# Designing a minibinder for bacterial peptide deformylase

The target is bacterial peptide deformylase.

Target sequence: MSVQGLVKFDNPILKKVLKPVKNFEDVENIISNMYDTMYENDGIGLAANQIGIDLNIIIVDLSHIDSNFHPKTYINGKILEKTGSKIMEEGCLSLPKIKLEVNRAEKIYFYYEDKNGNPFKEDLNGLLSTVIQHEMDHVNGRLIIDYASKIQKQQFLKTLQKLHE

Starting binder: SERLKREELERLQGQLRDAQRRWRAGEPTVPPEIAREAPRLIQDVIDQYERDAAAAGGNEPAINQAFFRAAVHIRFIVRLAAGEKIELLM

Computed backbone of the complex, before any changes:
Amino acid sequence: MSVQGLVKFDNPILKKVLKPVKNFEDVENIISNMYDTMYENDGIGLAANQIGIDLNIIIVDLSHIDSNFHPKTYINGKILEKTGSKIMEEGCLSLPKIKLEVNRAEKIYFYYEDKNGNPFKEDLNGLLSTVIQHEMDHVNGRLIIDYASKIQKQQFLKTLQKLHE
Amino acid sequence: SERLKREELERLQGQLRDAQRRWRAGEPTVPPEIAREAPRLIQDVIDQYERDAAAAGGNEPAINQAFFRAAVHIRFIVRLAAGEKIELLM
């Protein structure tokens, strides 16, 4: 397996609502490439569209922050309920150098499937809840800059363009 | 190769000396207790990588994943020991 390149901030796939996985036999290589890409870029989460894949797959690994966490893959995820509110500064691997305070639910009730298609529902809170909400925004074609004012977003896009020059 | 991966992890481990040098020079750094634990924590990461690579039984994709995970963990510890703010990159 090899590290896949991250898509650039202006790639249209970052604006797509991603498709459900139906053939679970084909996802292992995609997931492996997602982990390699996330780790090479010091990430704690990734959605498949950040490596150009139009599928509802996200990964999270918080284990270097808290050893009670383990790497985990969530397929066909859907947030069923949101409660509470908290603000956290977030970055995005597809938006280098951009940081933004984002309001997230404190707790979520989250549906997902494992690599074999087995369904699960879990109550999640804390940092894991925040990361999953971020990655599910990618699944739904949203980026953290979509929460900024129009003027702030234009400034962020200007910054991103300069990094690619 | 396994040898090149191990050498890269040891290179990352060696970056801790620069972080500790900056702390001794009076630059903004992590509290002393974090700096004291960092060498042990990094060695634990390397030891875990070696166990994971051995358990993979020659499965190169699994070895690569264990390597990348260990590398990110060591970089995190070095940056923390240098007093750097940890960014939540998603």

Every structure and outcome we will discuss comes from a computer prediction, with no laboratory measurement behind it.

## The binder's tail and third helix

We begin with E87M+L88F, in the binder's tail loop, and predicted binding is essentially unchanged. Methionine gives up the salt bridge to the target's K99 but still rests against it. Phenylalanine keeps the leucine's contacts with target residues I44, M88 and L127, along with its backbone hydrogen bond to G91, and adds I65. A loss and a gain may be cancelling here. The starting design remains our baseline, the best design so far.

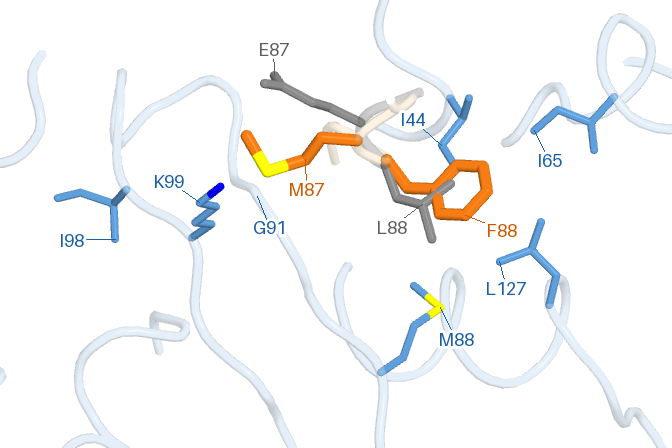
E87M+L88F near target residues I44, I65, M88 and K99, with old side chains in gray, new ones in orange and the target in blue. In every panel, a dashed line is a polar contact in that particular model; only those that persist from model to model count as bonds in the text.

Next comes P39I+Q65R, and predicted affinity rises. Binder position 39, in the second helix, makes no lasting contact either way. In the third helix, Q65 lay against the target's Y35 and Y39. Arginine stays on Y39, hydrogen bonds to S32 and forms a salt bridge with D36. A long, positive side chain plausibly suits that polar, acidic patch, although replacing the proline could matter too. Both mutations enter the baseline.

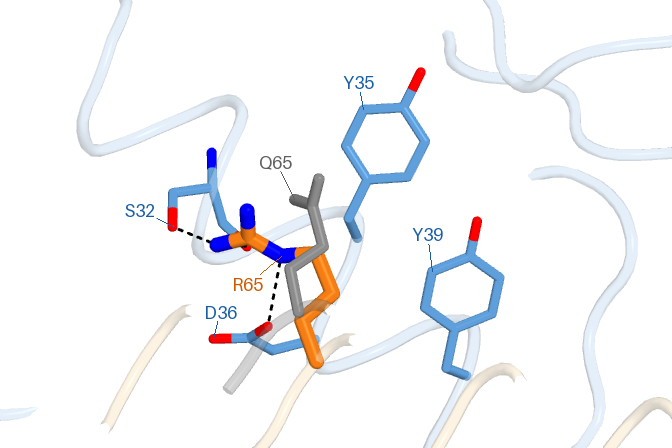
Q65R with target residues S32, Y35, D36 and Y39.

With V72I, further along the third helix, the modelled interaction gets weaker. Valine touches the target's Y39, D42 and H64, whereas isoleucine holds only D42. It is just one carbon larger, so perhaps its branched shape fits poorly. We keep the valine.

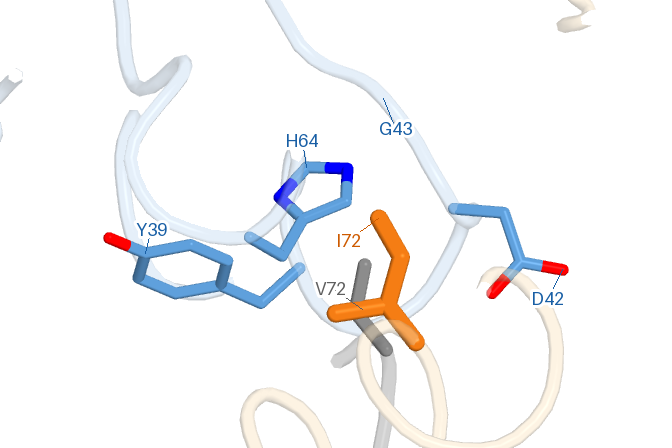
V72I among target residues Y39, D42, G43 and H64.

F76Y, one helical turn later, leaves predicted affinity about where it was. Both rings lie against the target's H64 and I65, and the added hydroxyl finds no partner. The baseline stays.

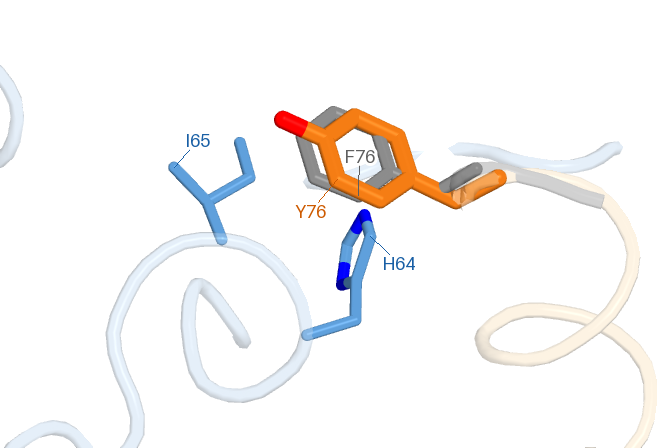
F76Y beside target residues H64 and I65.

Now take R69I+H73N: predicted binding is far weaker. In the baseline, the binder's R69 leans on target residues Y39 and P71, pairs with the charge of D61 and hydrogen bonds to S63, while its H73 touches the target's H64. The variant cannot be placed reliably, so we have no new contacts to read. Isoleucine can make neither of arginine's polar bonds, a likely cost, but we cannot separate the two mutations. Both are dropped.

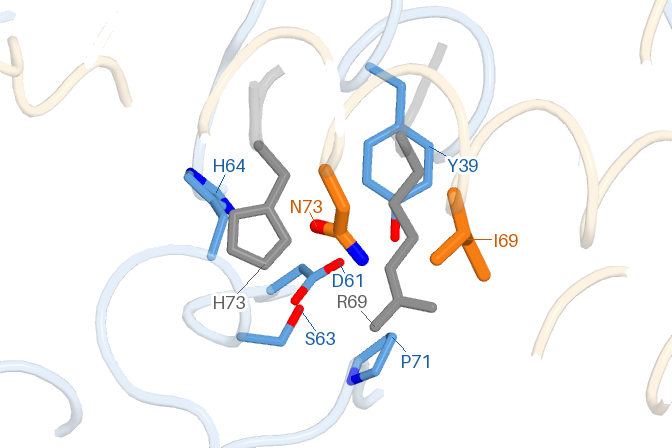
R69I+H73N near target residues Y39, D61, S63, H64 and P71.

## Around the target's Y39, D42 and H64

V72F makes the modelled interaction much stronger. Phenylalanine has the same partners as valine, the target's Y39, D42 and H64, but a broad, flat ring presumably fills the space between them more fully. Its neighbours adjust as well. The binder's F68 reaches target D36, and its R75 hydrogen bonds to the backbone of target Y39, while its R65 and F76 shed some packing. F72 joins the baseline.

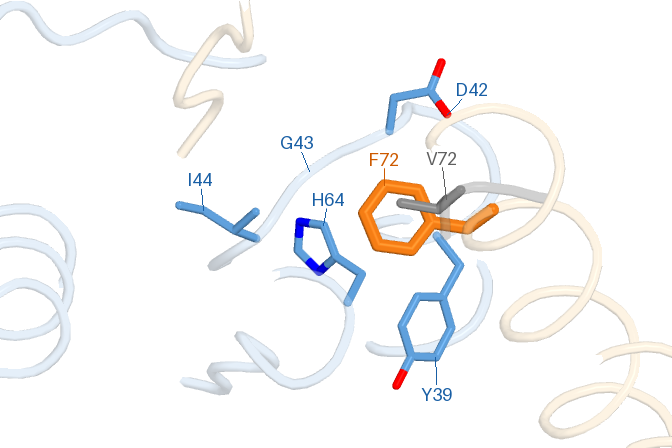
V72F amid target residues Y39, D42 and H64.

For F72H+H73L, predicted binding holds roughly steady. Histidine at 72 loses the target's H64, keeps Y39 and D42, and adds a hydrogen bond to D42. Leucine at 73 takes over the old histidine's contact with H64. A smaller ring that also makes a polar bond may therefore stand in for phenylalanine. The baseline is unchanged.

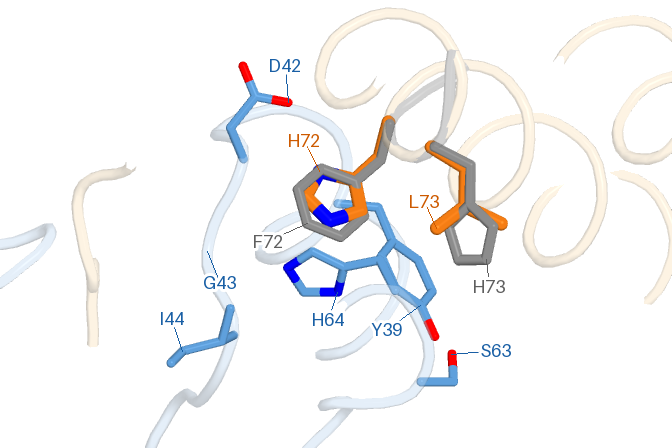
F72H+H73L with target residues Y39, D42, S63 and H64.

Try F72K, and predicted affinity falls sharply. Yet lysine touches the same three target residues and even hydrogen bonds to the backbone of G43, so the contacts alone don't explain the fall. A thin, flexible chain may replace a ring poorly, and its charge may be costly to shield from water. We stay with F72.

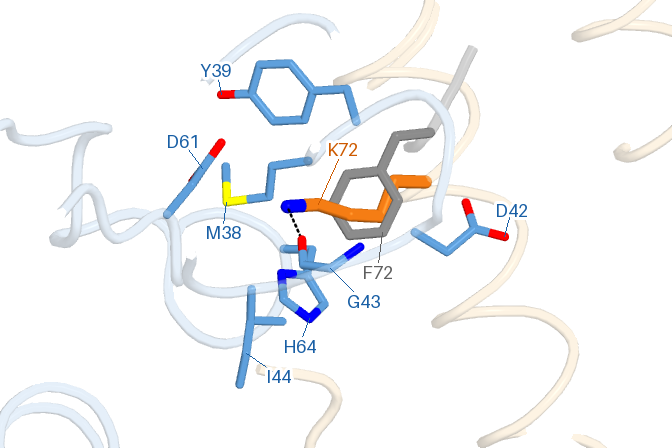
F72K among target residues Y39, D42, G43 and H64.

The next step, F68V+F72E+L88K, also gives much weaker predicted binding, with no dependable docked structure. It removes the binder's F68 ring from target residues V3, D36, Y39 and E40, and swaps the ring at 72 for an acid where the target's D42 is waiting. It also puts a charge on the tail residue that lay against the target's greasy I44 and M88. Any of these could hurt, and none is kept.

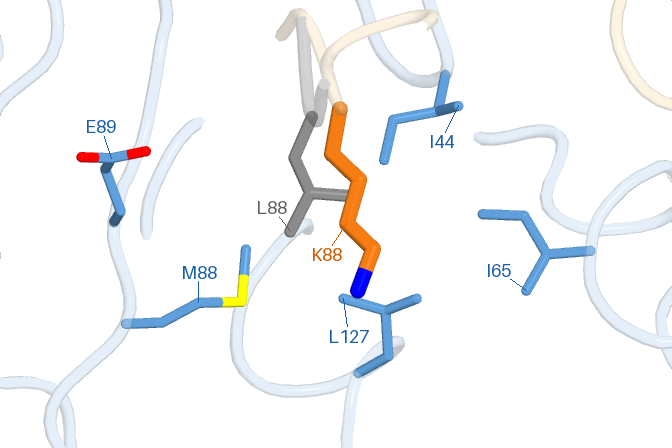
L88K near target residues I44, I65, M88 and L127.

With F72Y+E87D, predicted affinity falls. Tyrosine retains the ring's contacts, adds the target's G43, and hydrogen bonds to H64 and the backbone of D42. In the tail, aspartate preserves the salt bridge to target K99 but sits near the like charge of target E89. That repulsion could be the cost, or the hydroxyl could be awkward to accommodate. Either way, extra hydrogen bonds don't guarantee a gain, and the baseline stands.

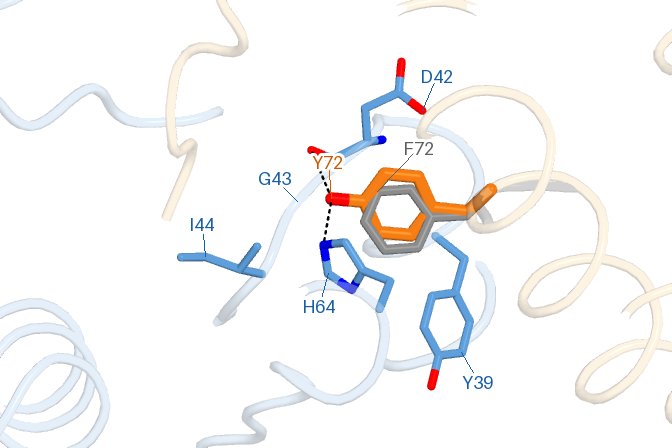
F72Y with target residues Y39, D42, G43 and H64.

Under F72V+H73L, the modelled interaction gets far weaker. Valine now reaches only the target's Y39, leucine touches S63 and H64, and the binder's R65 and F68 lose some packing. Remember that H73L was tolerated alongside histidine at 72. Those two variants differ only at 72, which points to the missing ring. We discard this pair.

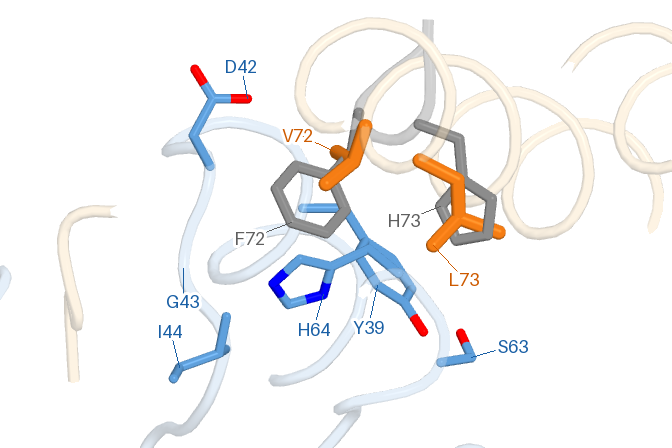
F72V+H73L near target residues Y39, D42, S63 and H64.

H73W+R75L+R79W sends predicted affinity steeply down, and the model settles on no trustworthy arrangement. Both binder arginines formed salt bridges with the target's D42, and R75 also bonded to the backbone of target Y39. Leucine and tryptophan cannot supply that positive charge. This may be the trouble, though a bulky tryptophan at 73 could also crowd the target's H64. The baseline keeps its arginines.

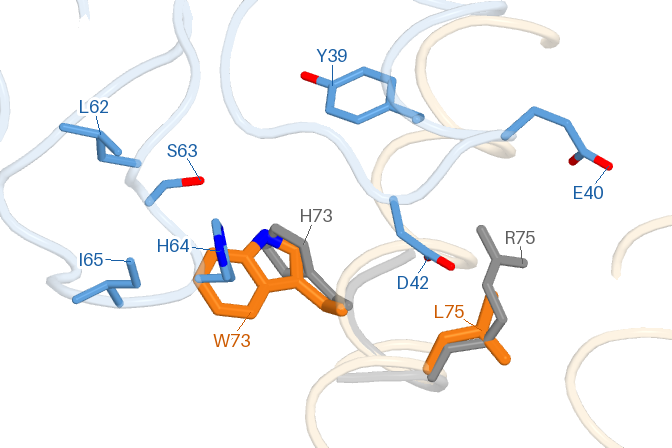
H73W and R75L, with the variant laid onto the earlier design's pose, near target residues Y39, D42 and H64.

## Along the tail and the helix face

Back in the tail, L88I makes no real difference to predicted binding. Isoleucine contacts the target's I44 and M88 just as leucine does, and the backbone hydrogen bond to G91 survives. This spot seems to accept more than one hydrophobic shape. Leucine stays in the baseline.

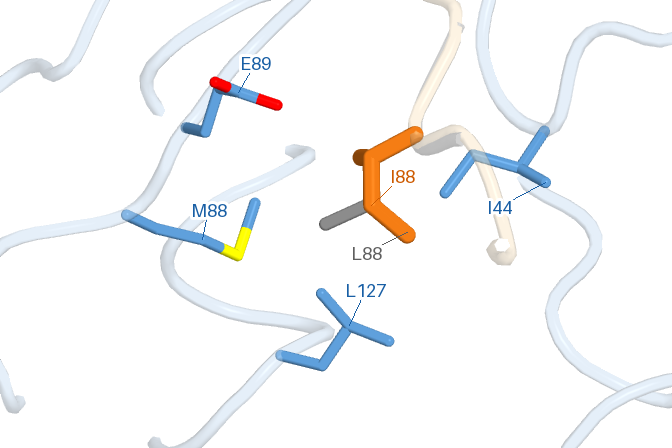
L88I beside target residues I44 and M88.

Predicted binding is much weaker for P61S+F72T+H73M. Binder position 61 only grazes the target before and after, and methionine at 73 maintains the contact with target H64. Threonine at 72 keeps the target's Y39 and D42 but loses H64. It hydrogen bonds to the backbone of Y39, while the binder's R75 loses its own bond there. The absent ring is again a suspect, though it isn't tested alone. Nothing is carried forward.

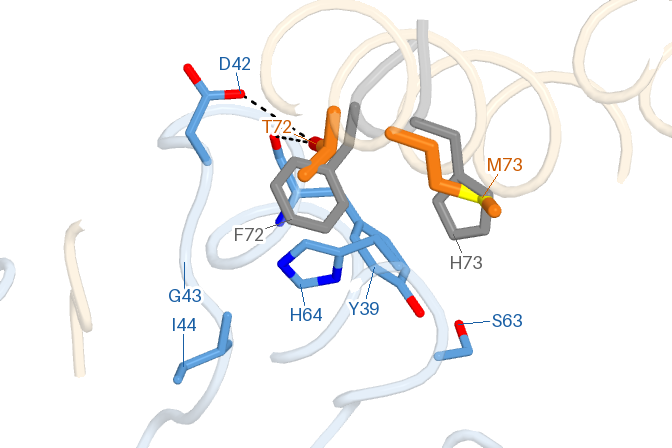
F72T+H73M with target residues Y39, D42, S63 and H64.

When we make F72L+E87R+L88I, the modelled interaction weakens greatly. Leucine at 72 retains all three of the ring's partners but lacks its flat face. Arginine at 87 turns the salt bridge with target K99 into a meeting of two positive charges. Isoleucine at 88 adds the target's L127 and was harmless alone, so suspicion falls on the other two mutations. We keep the baseline.

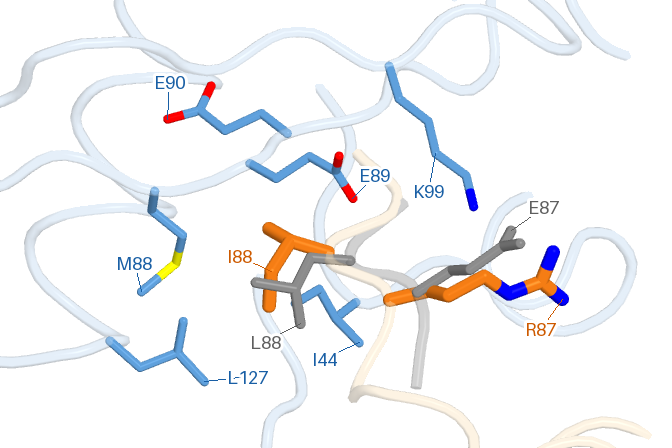
E87R and L88I near target residues I44, M88, K99 and L127.

With P28I+I34V+F68Y, predicted affinity rises. Binder positions 28, in a loop, and 34, in the second helix, have no persistent target contact before or after. Tyrosine at 68 lies on the target's V3, D36, Y39 and E40, as phenylalanine did, so the contacts leave the gain unexplained. A hydroxyl may suit those acidic surroundings, or the other mutations may subtly alter the binder's fold. All three enter the baseline.

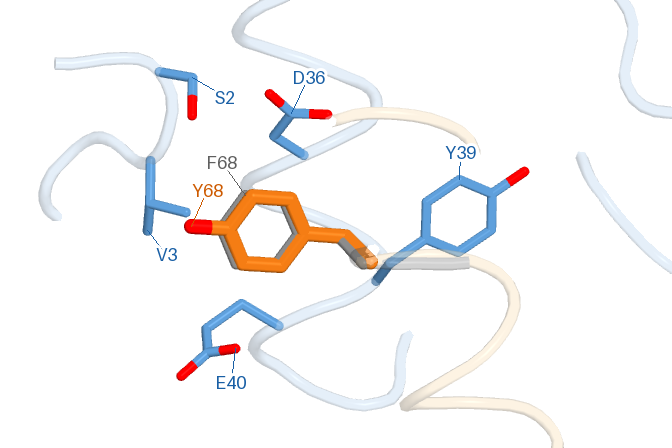
F68Y with target residues V3, D36, Y39 and E40.

## The whole interface

That brings us to the best design, which carries P28I+I34V+P39I+Q65R+F68Y+V72F. Its predicted binding is far stronger than the starting binder's, and its interface is modelled with confidence.

Final binder: SERLKREELERLQGQLRDAQRRWRAGEITVPPEVAREAIRLIQDVIDQYERDAAAAGGNEPAINRAFYRAAFHIRFIVRLAAGEKIELLM

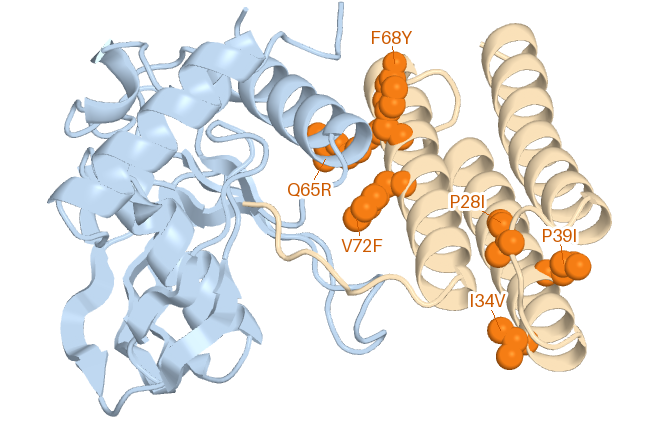
The final complex, with the target pale blue, the binder pale orange and side chains that differ from the start as orange spheres.

So what does this target want? On the binder's third helix, the predictions favor a flat ring at 72, between the target's Y39, D42 and H64. Phenylalanine has the clearest support, and histidine holds up alongside H73L. They also favor aromatics at 68, by the target's Y39, and at 76, on its H64. Around those rings they favor arginines: 65 toward target S32 and D36, 69 toward D61 and S63, and 75 and 79 toward D42. The evidence for the arginines and for position 68 comes from combined mutations.

In the tail, the predictions favor keeping a hydrophobic residue at 88 against the target's I44 and M88, with E87 beside target K99, although that salt bridge appears replaceable. The binder's L89 and M90 are never varied, but both pack against the target and hydrogen bond to its backbone, at I44 and G91 respectively.

As for what to avoid, the predictions count against small, branched or charged side chains at 72, against stripping away the helix's arginines, and possibly against placing like charges next to the target's E89 or K99.